Biochemist: This site mixes greasy side chains with charged ones across helix, strand and loop, so a binder must cover the former without stranding the latter. The target is a zeta toxin family protein from Actinomycetes: MPLLHLLAGPNGAGKSSYVRDVLAPATDLPFINAGEIAAAQWPEAQVEHAYEAARIAEAQRRERMAAGDSFISETVFSHPSKIRLVSDASDAGYLVHLHVIMVPVDLSVQRVLERVRRGGHDVPEKKIRERFERPWKNIASAIPLADVTEVFDNGSARSPFRLCATYQHGAPVGTPSYPAWTPGEMGA

The starting binder is a nanobody: QVQLAESGGGLVQAGGSLRLSCAASGRTSDLLGMGWFRQAPGKERDFVAGISRSGVLAYYADSVKGRFTITRDNYKNTLYLQMDSLKPEDTAVYYCKGIYYNPRTGRGEEVWGQGTLVTVSS

Predicted complex (target, then binder):
């Protein structure tokens, strides 16, 4: 049975860091990520080619699913169509492991602002906060569709990626230890 | 500042069983992930088995699926590999791999045990 590792969470949560540092080295599976595609193919023009990189990532996911190959991917889950990515993988015979990375909103906003300013852009903080709120409803809807979900608290540098909840087919396993700032959609 | 120590290797007849252990010590709170790899003579180090952070989901290389079982004891900080129906092609040095968080770099880094030899005779 092929395996899909799907990382979920808002920008600034640490999804790519978790994959790079933990999940990919531990599983020896390829990571399909638009940001990494842009960095590899257009190292001097990543922002200019972001849309092209996203299309390539989507095509690679479709190719791997058609071939029955295991892989790692990530999404913010800001659009409900990403729930369909989970159900489509399950319908294709994939075992779906959903990894949810949570971070407090202020920390996410700080990290996104620093990244935007470093790239020479200026995005209103209000817009970043609005984008932070979008994914949680969709993530919560995806949990029952995934075979296993693990939820991580990445709000502290002293305890990065702390496992705070586990679900199997949407049913909790053990007692969750959600932080107080957990989005309400997650059912804390 | 995490150390990994494998044990449980040895010589076994084909069809036999062995159980490997990997004990983690030191700052185990910095340990984010663990898995099993192996290296046969003259070959590269290959993935054998991994386990999710909760221990609920295990995943395996195709060559060992159905014969090997990975488990994790979070209280003892110990990773196990139960190897059943062993074949001569399973002969290798088995390594425990850990991923620890390095607070100086903000990155996860690999740590490996010294390895434990498994020899499966015909």
């Amino acid at each position: 049975m092929p395996l899909l590792h799907l990382l979920a969470g808002p920008n600034g949560a640490g999804k790519s860091s978790y994959v790079r540092d933990v999940l990919a080295p531990a599983t020896d599976l390829p990571f399909i990520n638009a940001g990494e595609i842009a960095a590899a193919q257009w190292p001097e023009a990543q922002v200019e080619h972001a849309y092209e990189a996203a299309r390539i990532a989507e095509a690679q996911r479709r190719e791997r699913m058609a071939a029955g190959d295991s892989f790692i991917s990530e999404t913010v889950f800001s659009h409900p169509s990403k729930i369909r990515l989970v159900s489509d993988a399950s319908d294709a015979g994939y075992l779906v492991h959903l990894h949810v990375i949570m971070v407090p909103v202020d920390l996410s906003v700080q990290r996104v602002l620093e990244r935007v300013r470093r790239g020479g852009h200026d995005v209103p903080e209000k817009k970043i906060r609005e984008r932070f709120e979008r994914p949680w409803k969709n993530i919560a809807s995806a949990i029952p569709l995934a075979d296993v979900t693990e939820v991580f608290d990445n709000g502290s540098a002293r305890s990065p990626f702390r496992l705070c909840a586990t679900y199997q087919h949407g049913a909790p396993v053990g007692t969750p230890s959600y932080p107080a700032w957990t989005p309400g959609e997650m059912g804390a | 500042q995490v150390q990994l120590a494998e044990s449980g290797g040895g010589l076994v007849q084909a069809g036999g069983s062995l159980r490997l252990s990997c004990a983690a010590s030191g700052r185990t709170s910095d340990l984010l992930g663990m898995g099993w790899f192996r290296q046969a003579p003259g070959k590269e180090r290959d993935f054998v088995a991994g386990i999710s952070r909760s221990g609920v989901l295990a995943y395996y290389a195709d060559s060992v699926k159905g014969r090997f079982t990975i488990t994790r004891d979070n209280y003892k900080n110990t990773l196990y590999l139960q190897m059943d129906s062993l074949k001569p092609e399973d002969t290798a040095v088995y390594y425990c791999k850990g991923i620890y968080y390095n607070p100086r770099t903000g990155r996860g880094e690999e740590v490996w045990g010294q390895g434990t030899l498994v020899t499966v005779s015909s």

Structural biologist: Every structure and binding outcome here is computed, not measured. Numbering runs sequentially along each chain, without an antibody scheme. Replacements are always in the binder, and each variant is compared with the current lead, initially this nanobody.

Biochemist: What happens with methionine in place of Ser52, alanine in place of Val56 and arginine in place of Glu110?

Structural biologist: The variant ranks far worse, with no reliable pose. In CDR2, Ser52 hydrogen-bonds to the target's Glu150 and Val56 rests against its Val148, Thr166 and Gln168; Glu110 in CDR3 only grazes the target. No single replacement can be blamed.

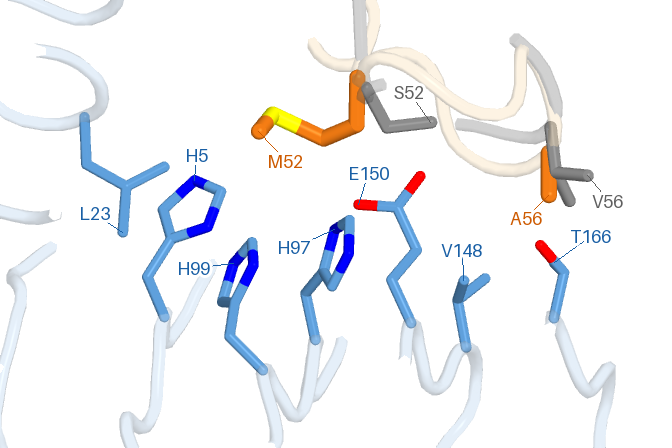
Methionine in place of Ser52 and alanine in place of Val56 near the target's Val148, Glu150 and Thr166, with old side chains gray, new ones orange and target residues blue. Each close-up shows one of several predicted models, with close polar atoms joined by dashes; the discussion ignores those that don't recur across predictions.

Biochemist: And leucine in place of Val56, with phenylalanine in place of Tyr59?

Structural biologist: That is a much poorer predicted binder. Leu56 trades the target's Gln168 for Val173, Phe59 loses the target's His5, and the binder's Leu57 shifts from Val148 to Leu3. Tyrosine's hydroxyl may help seat CDR2, though leucine's shape could also matter.

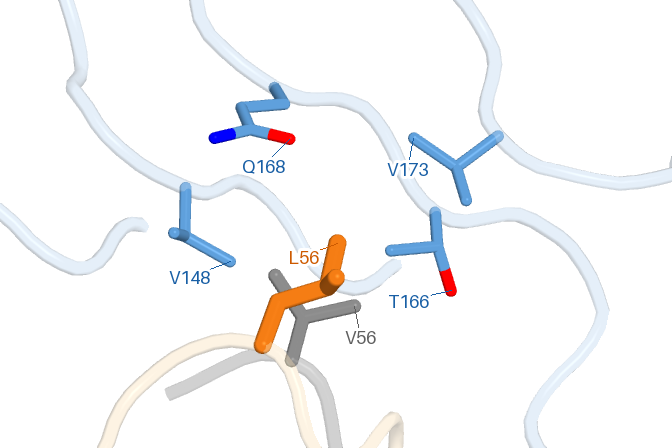
Leucine in place of Val56, beside the target's Val148, Thr166, Gln168 and Val173.

Biochemist: Threonine in place of Leu32 and lysine in place of Arg53?

Structural biologist: These are predicted to impair binding severely, and no dependable pose emerges. Leu32 in CDR1 normally covers the target's Val22, while Arg53 lies against its Phe152 and hydrogen-bonds to its Phe161 backbone. Lysine keeps the charge, but perhaps not that geometry, and threonine offers less greasy surface.

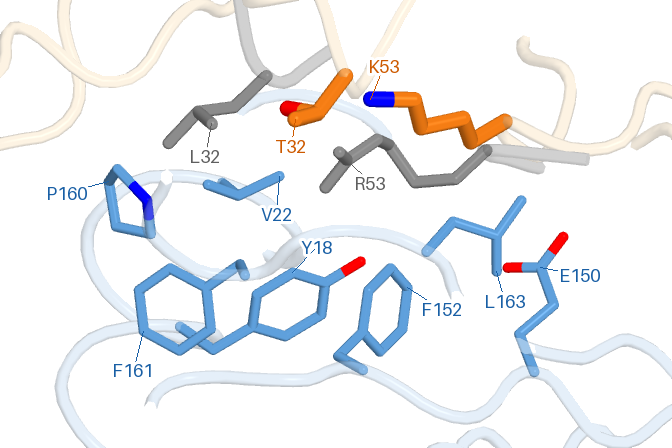
Lysine in place of Arg53 and threonine in place of Leu32, near the target's Val22, Phe152 and Phe161.

Biochemist: What about asparagine in place of Asp30 and phenylalanine in place of Tyr101?

Structural biologist: The pair is predicted to improve binding and becomes the current lead. Asp30 has no steady partner, whereas Asn30 meets the target's Pro160. Phe101 keeps tyrosine's contact with that proline and adds the target's Phe161, which the binder's Leu32 now touches too. Shedding a charge and a hydroxyl plausibly suits this nonpolar loop.

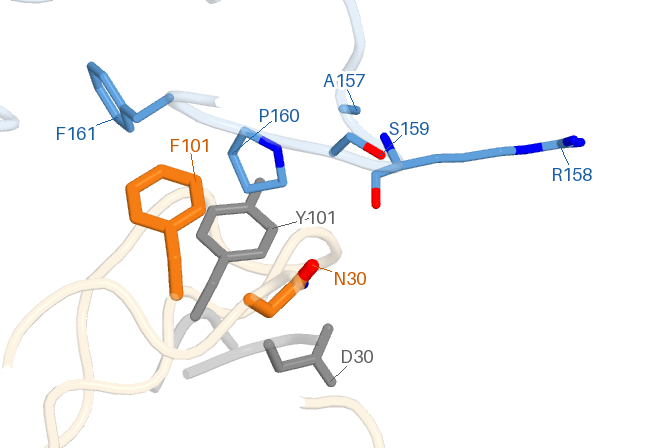
Phenylalanine in place of Tyr101 and asparagine in place of Asp30, by the target's Pro160 and Phe161.

Biochemist: Asparagine in place of Gly50, methionine in place of Pro103 and arginine in place of Gly108?

Structural biologist: This ranks far worse and cannot be placed with confidence. In the current lead, Gly50 has no steady contact, Pro103 brushes the target's Ala157, and the Gly108 backbone hydrogen-bonds to its Asp21. Added bulk or an altered loop shape might be responsible.

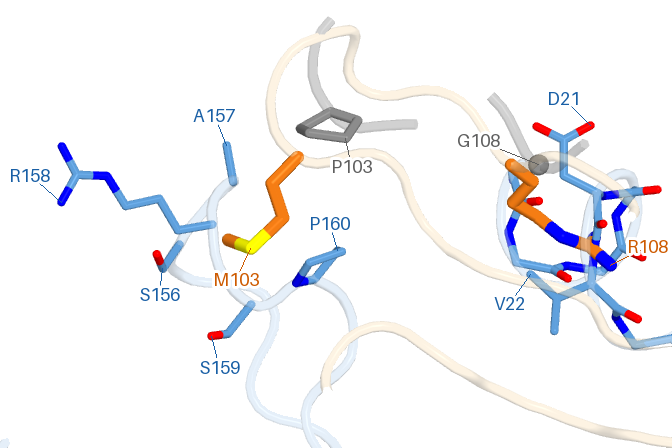
Arginine in place of Gly108 and methionine in place of Pro103, laid onto the earlier design's pose near the target's Asp21 and Ala157.

Biochemist: Histidine in place of Gly33, glutamate in place of Arg53 and tyrosine in place of Glu109?

Structural biologist: The combination is predicted to be damaging. His33 reaches the target's Ala26, and position 109 still finds no steady partner. Glu53 stays against the target's Phe152 but loses the hydrogen bonds to its Glu150 and Phe161, and an acid near Glu150 is probably unwelcome. The binder's Tyr59 also leaves His5.

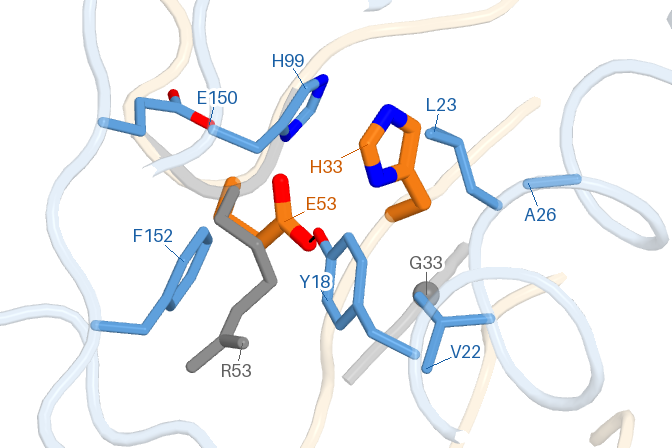
Glutamate in place of Arg53 and histidine in place of Gly33, near the target's Ala26, Glu150 and Phe152.

Biochemist: Glutamate in place of Gly33, glycine in place of Ser54 and proline in place of Gly108?

Structural biologist: These are predicted to be tolerated, ranking about level, so the current lead stays. Glu33 hydrogen-bonds to the target's Tyr18, and Pro108 swaps a backbone hydrogen bond for packing against its Asp21 and Val22. Gly54 keeps the backbone bond to the target's Glu150, but the side-chain bonds from binder positions 52 and 54 disappear. Gains may offset losses.

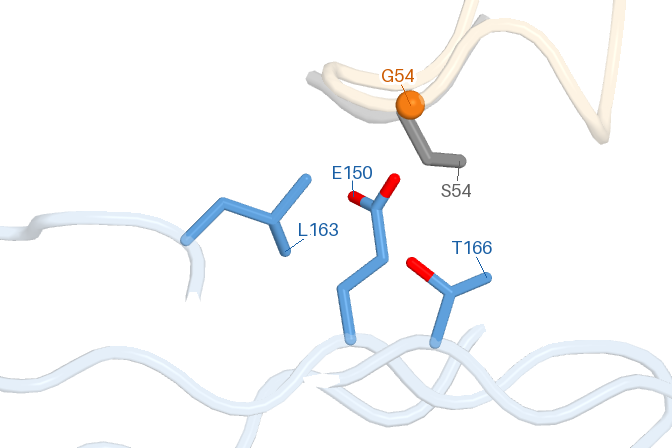
Glycine in place of Ser54, beside the target's Glu150, Leu163 and Thr166.

Biochemist: Tyrosine in place of Ser54, with proline in place of Leu57?

Structural biologist: Predicted binding is greatly impaired, with no trustworthy pose. A ring may not fit where serine nestles against the target's Glu150. Proline could also distort CDR2 and forfeit leucine's contacts with the target's His97 and Val148.

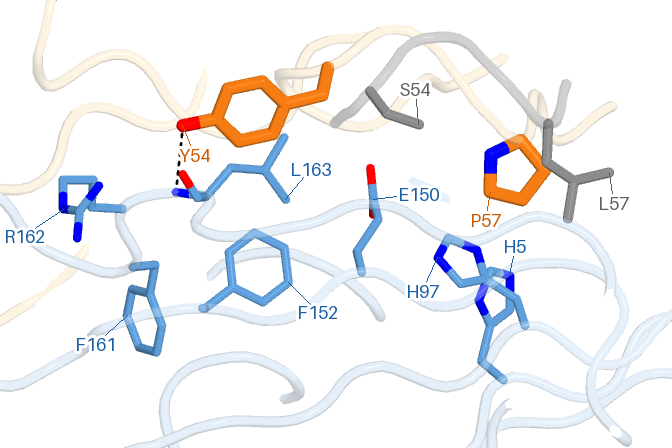
Tyrosine in place of Ser54 and proline in place of Leu57, near the target's His97 and Glu150.

Biochemist: Methionine in place of Leu32, glutamine in place of Tyr59 and histidine in place of Gly108?

Structural biologist: That makes a far poorer predicted binder. Gln59 retains the target's Leu3 but loses its His5 and Thr27. Met32 trades the target's Phe161 for Phe152, and His108 presses against its Asp21, Val22 and Phe161. The binder's Arg53 loses its hydrogen bonds to Glu150 and Phe161, suggesting that the disturbance spreads.

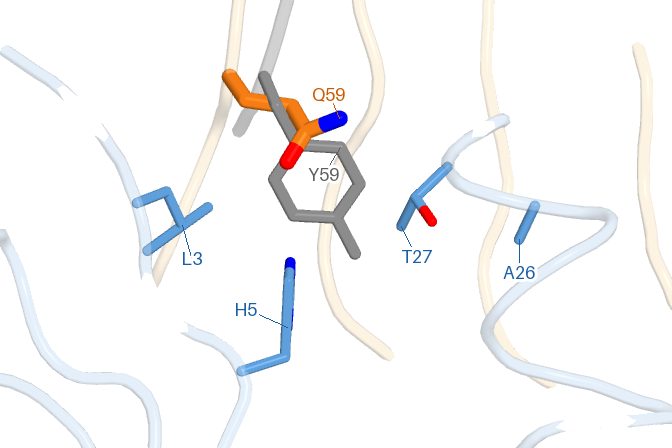
Glutamine in place of Tyr59, near the target's Leu3, His5 and Thr27.

Biochemist: Serine in place of Asn30, glycine in place of Ser52 and tyrosine in place of Arg107?

Structural biologist: The set is predicted to be very damaging, and the pose is uncertain. It removes the side chains that touch the target's Pro160, hydrogen-bond to its Glu150 and form a salt bridge with its Asp21. Any relief from taking a positive charge away from the target's Arg20 seems insufficient.

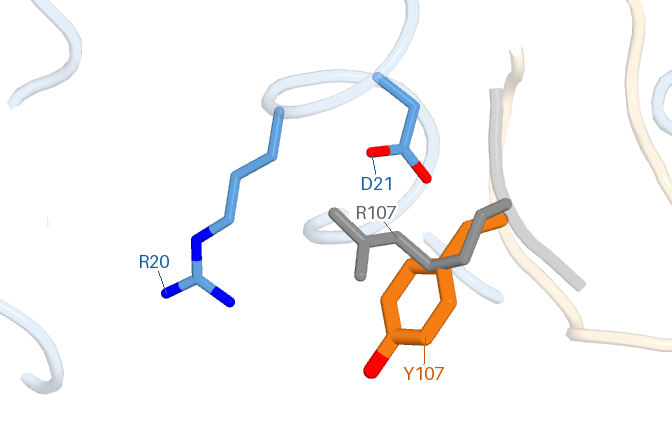
Tyrosine in place of Arg107, near the target's Arg20 and Asp21.

Biochemist: Methionine in place of Arg53 and leucine in place of Ser54?

Structural biologist: The variant ranks much worse. Both new side chains reach the target's Leu163, but Met53 loses the bond to its Phe161 backbone, and the binder's Leu54 and Ser52 make no hydrogen bonds to its Glu150. Crowding a carboxylate with greasy groups is probably costlier than leaving room there, as glycine does.

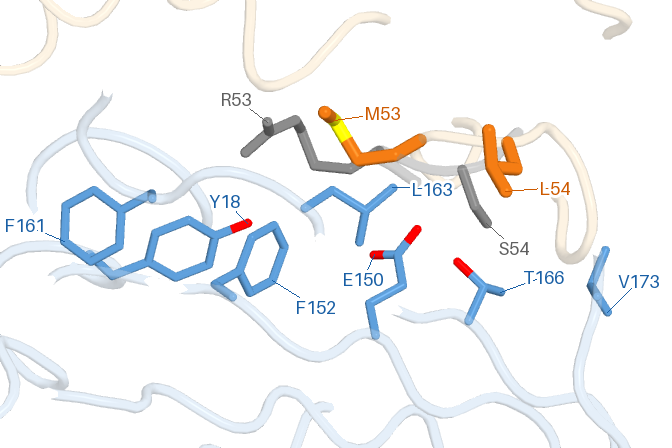
Methionine in place of Arg53 and leucine in place of Ser54, around the target's Glu150, Phe152 and Leu163.

Biochemist: Tyrosine in place of Gly33 and asparagine in place of Arg53?

Structural biologist: Together they are predicted to impair binding. Tyr33 covers the target's Val22, Leu23 and Ala26, and Asn53 hydrogen-bonds to its Tyr18. However, the bonds from position 53 to the target's Glu150 and Phe161 vanish, and the binder's Tyr59 leaves Thr27. Asparagine may be too short to do arginine's job.

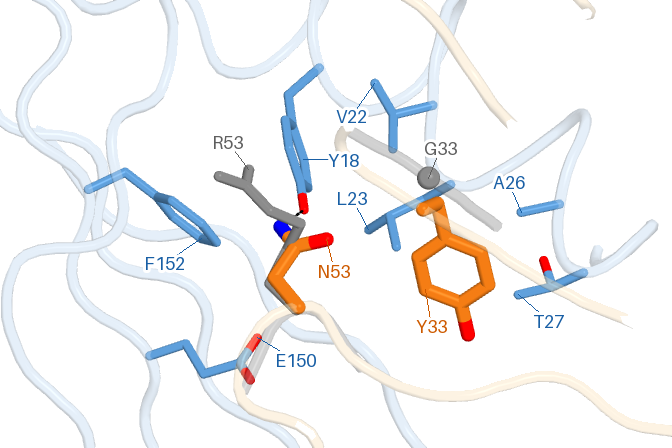
Asparagine in place of Arg53 and tyrosine in place of Gly33, near the target's Tyr18, Val22, Ala26 and Phe152.

Biochemist: Phenylalanine in place of Asn30, with alanine in place of Phe101?

Structural biologist: This is a poorer predicted binder. Phe30 spreads over the target's Ala157, Arg158 and Pro160, but Ala101 only skims that proline and loses Phe161. The binder's Ile99 also slips off the target's Val22. A ring in CDR1 apparently cannot stand in for the one in CDR3.

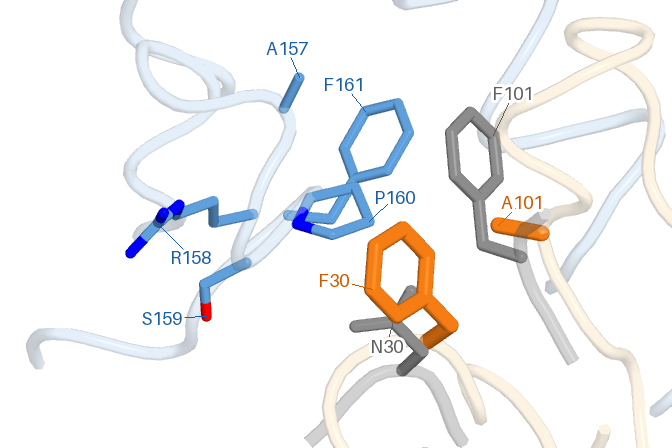
Phenylalanine in place of Asn30 and alanine in place of Phe101, by the target's Arg158, Pro160 and Phe161.

Biochemist: Isoleucine in place of Val56 and glycine in place of Ala58?

Structural biologist: These are predicted to be advantageous, and both carry forward in the current lead. Ile56 keeps the target's Val148 and Gln168 and adds its Val173. Position 58 has no steady contact either way, but neighbouring Leu57 gains the target's Leu95, and Tyr59 hydrogen-bonds to its His97. Isoleucine preserves valine's branching near the backbone, unlike leucine, and glycine may let the segment settle.

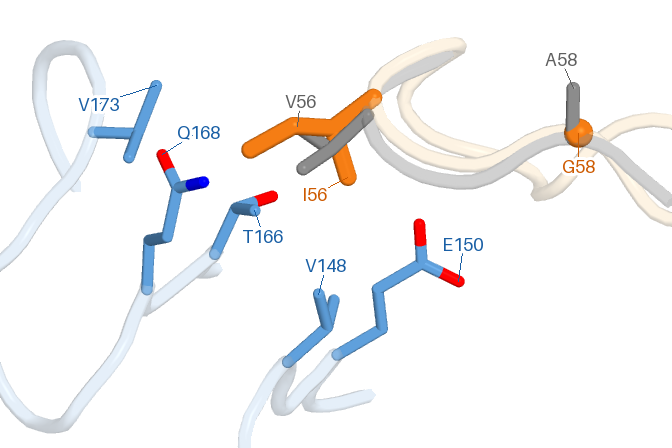
Isoleucine in place of Val56, beside the target's Val148, Gln168 and Val173.

Biochemist: Alanine in place of Gly33, proline in place of Gly108 and glutamine in place of Glu110?

Structural biologist: The variant ranks better and takes over as the current lead. Pro108 again exchanges a backbone hydrogen bond for packing on the target's Asp21 and Val22, and may stiffen CDR3. Ala33 and Gln110 only brush the target's helix, so contacts say little about their share. The binder's framework Phe37 gains the target's Asp28, while its Leu32 loses Phe161.

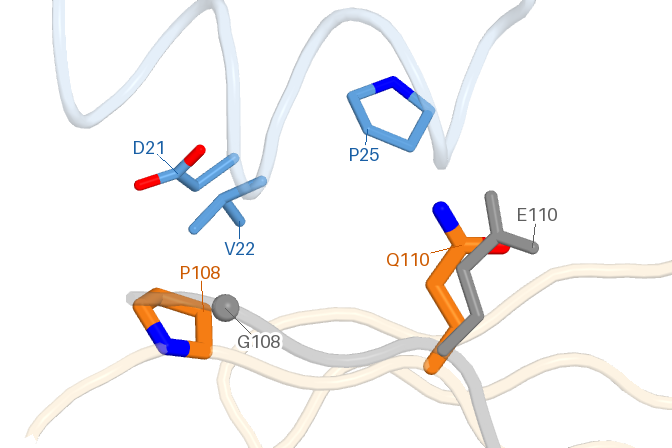
Proline in place of Gly108 and glutamine in place of Glu110, near the target's Asp21, Val22 and Pro25.

Biochemist: Which design comes out best overall?

Structural biologist: That one, which ranks far better than the start and has a confidently predicted interface. It carries Asn30, Ala33, Ile56, Gly58, Phe101, Pro108 and Gln110: QVQLAESGGGLVQAGGSLRLSCAASGRTSNLLAMGWFRQAPGKERDFVAGISRSGILGYYADSVKGRFTITRDNYKNTLYLQMDSLKPEDTAVYYCKGIYFNPRTGRPEQVWGQGTLVTVSS

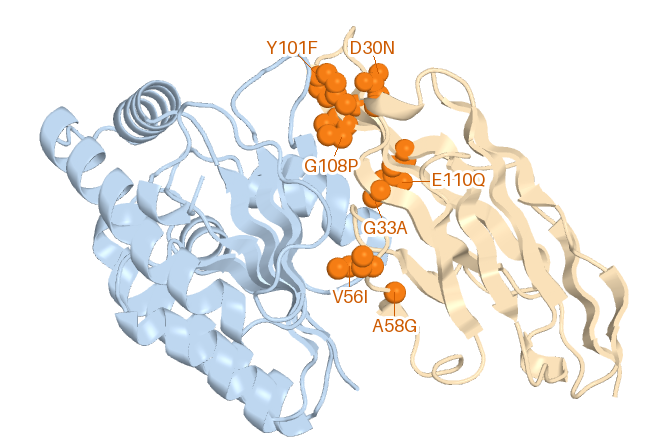
The final complex, with the target pale blue, the binder pale orange and side chains that differ from the start as orange spheres.

Biochemist: So what does this target want from a binder?

Structural biologist: The predictions favor a CDR2 that meets the target's Glu150 with small residues, here Ser52 and Ser54, and uses Arg53 to span its Phe152 and the Phe161 backbone. Along the target's strands, they favor the binder's hydrophobic Ile56 and Leu57 over Val148, and Tyr59 against Leu3, His5 and Thr27.

The target's Pro160 loop appears to suit an aromatic ring at binder position 101 and a neutral residue at 30. Its Val22 is covered by the binder's nonpolar Leu32, Ile99 and Pro108, while framework Phe37 and Phe47 meet the end of that helix.

The predictions disfavor replacing Arg53 or Tyr59, putting bulk at 54, and placing large side chains at 33 or 108 if they are aromatic or basic. Since the replacements always come in groups, each of these preferences remains an inference.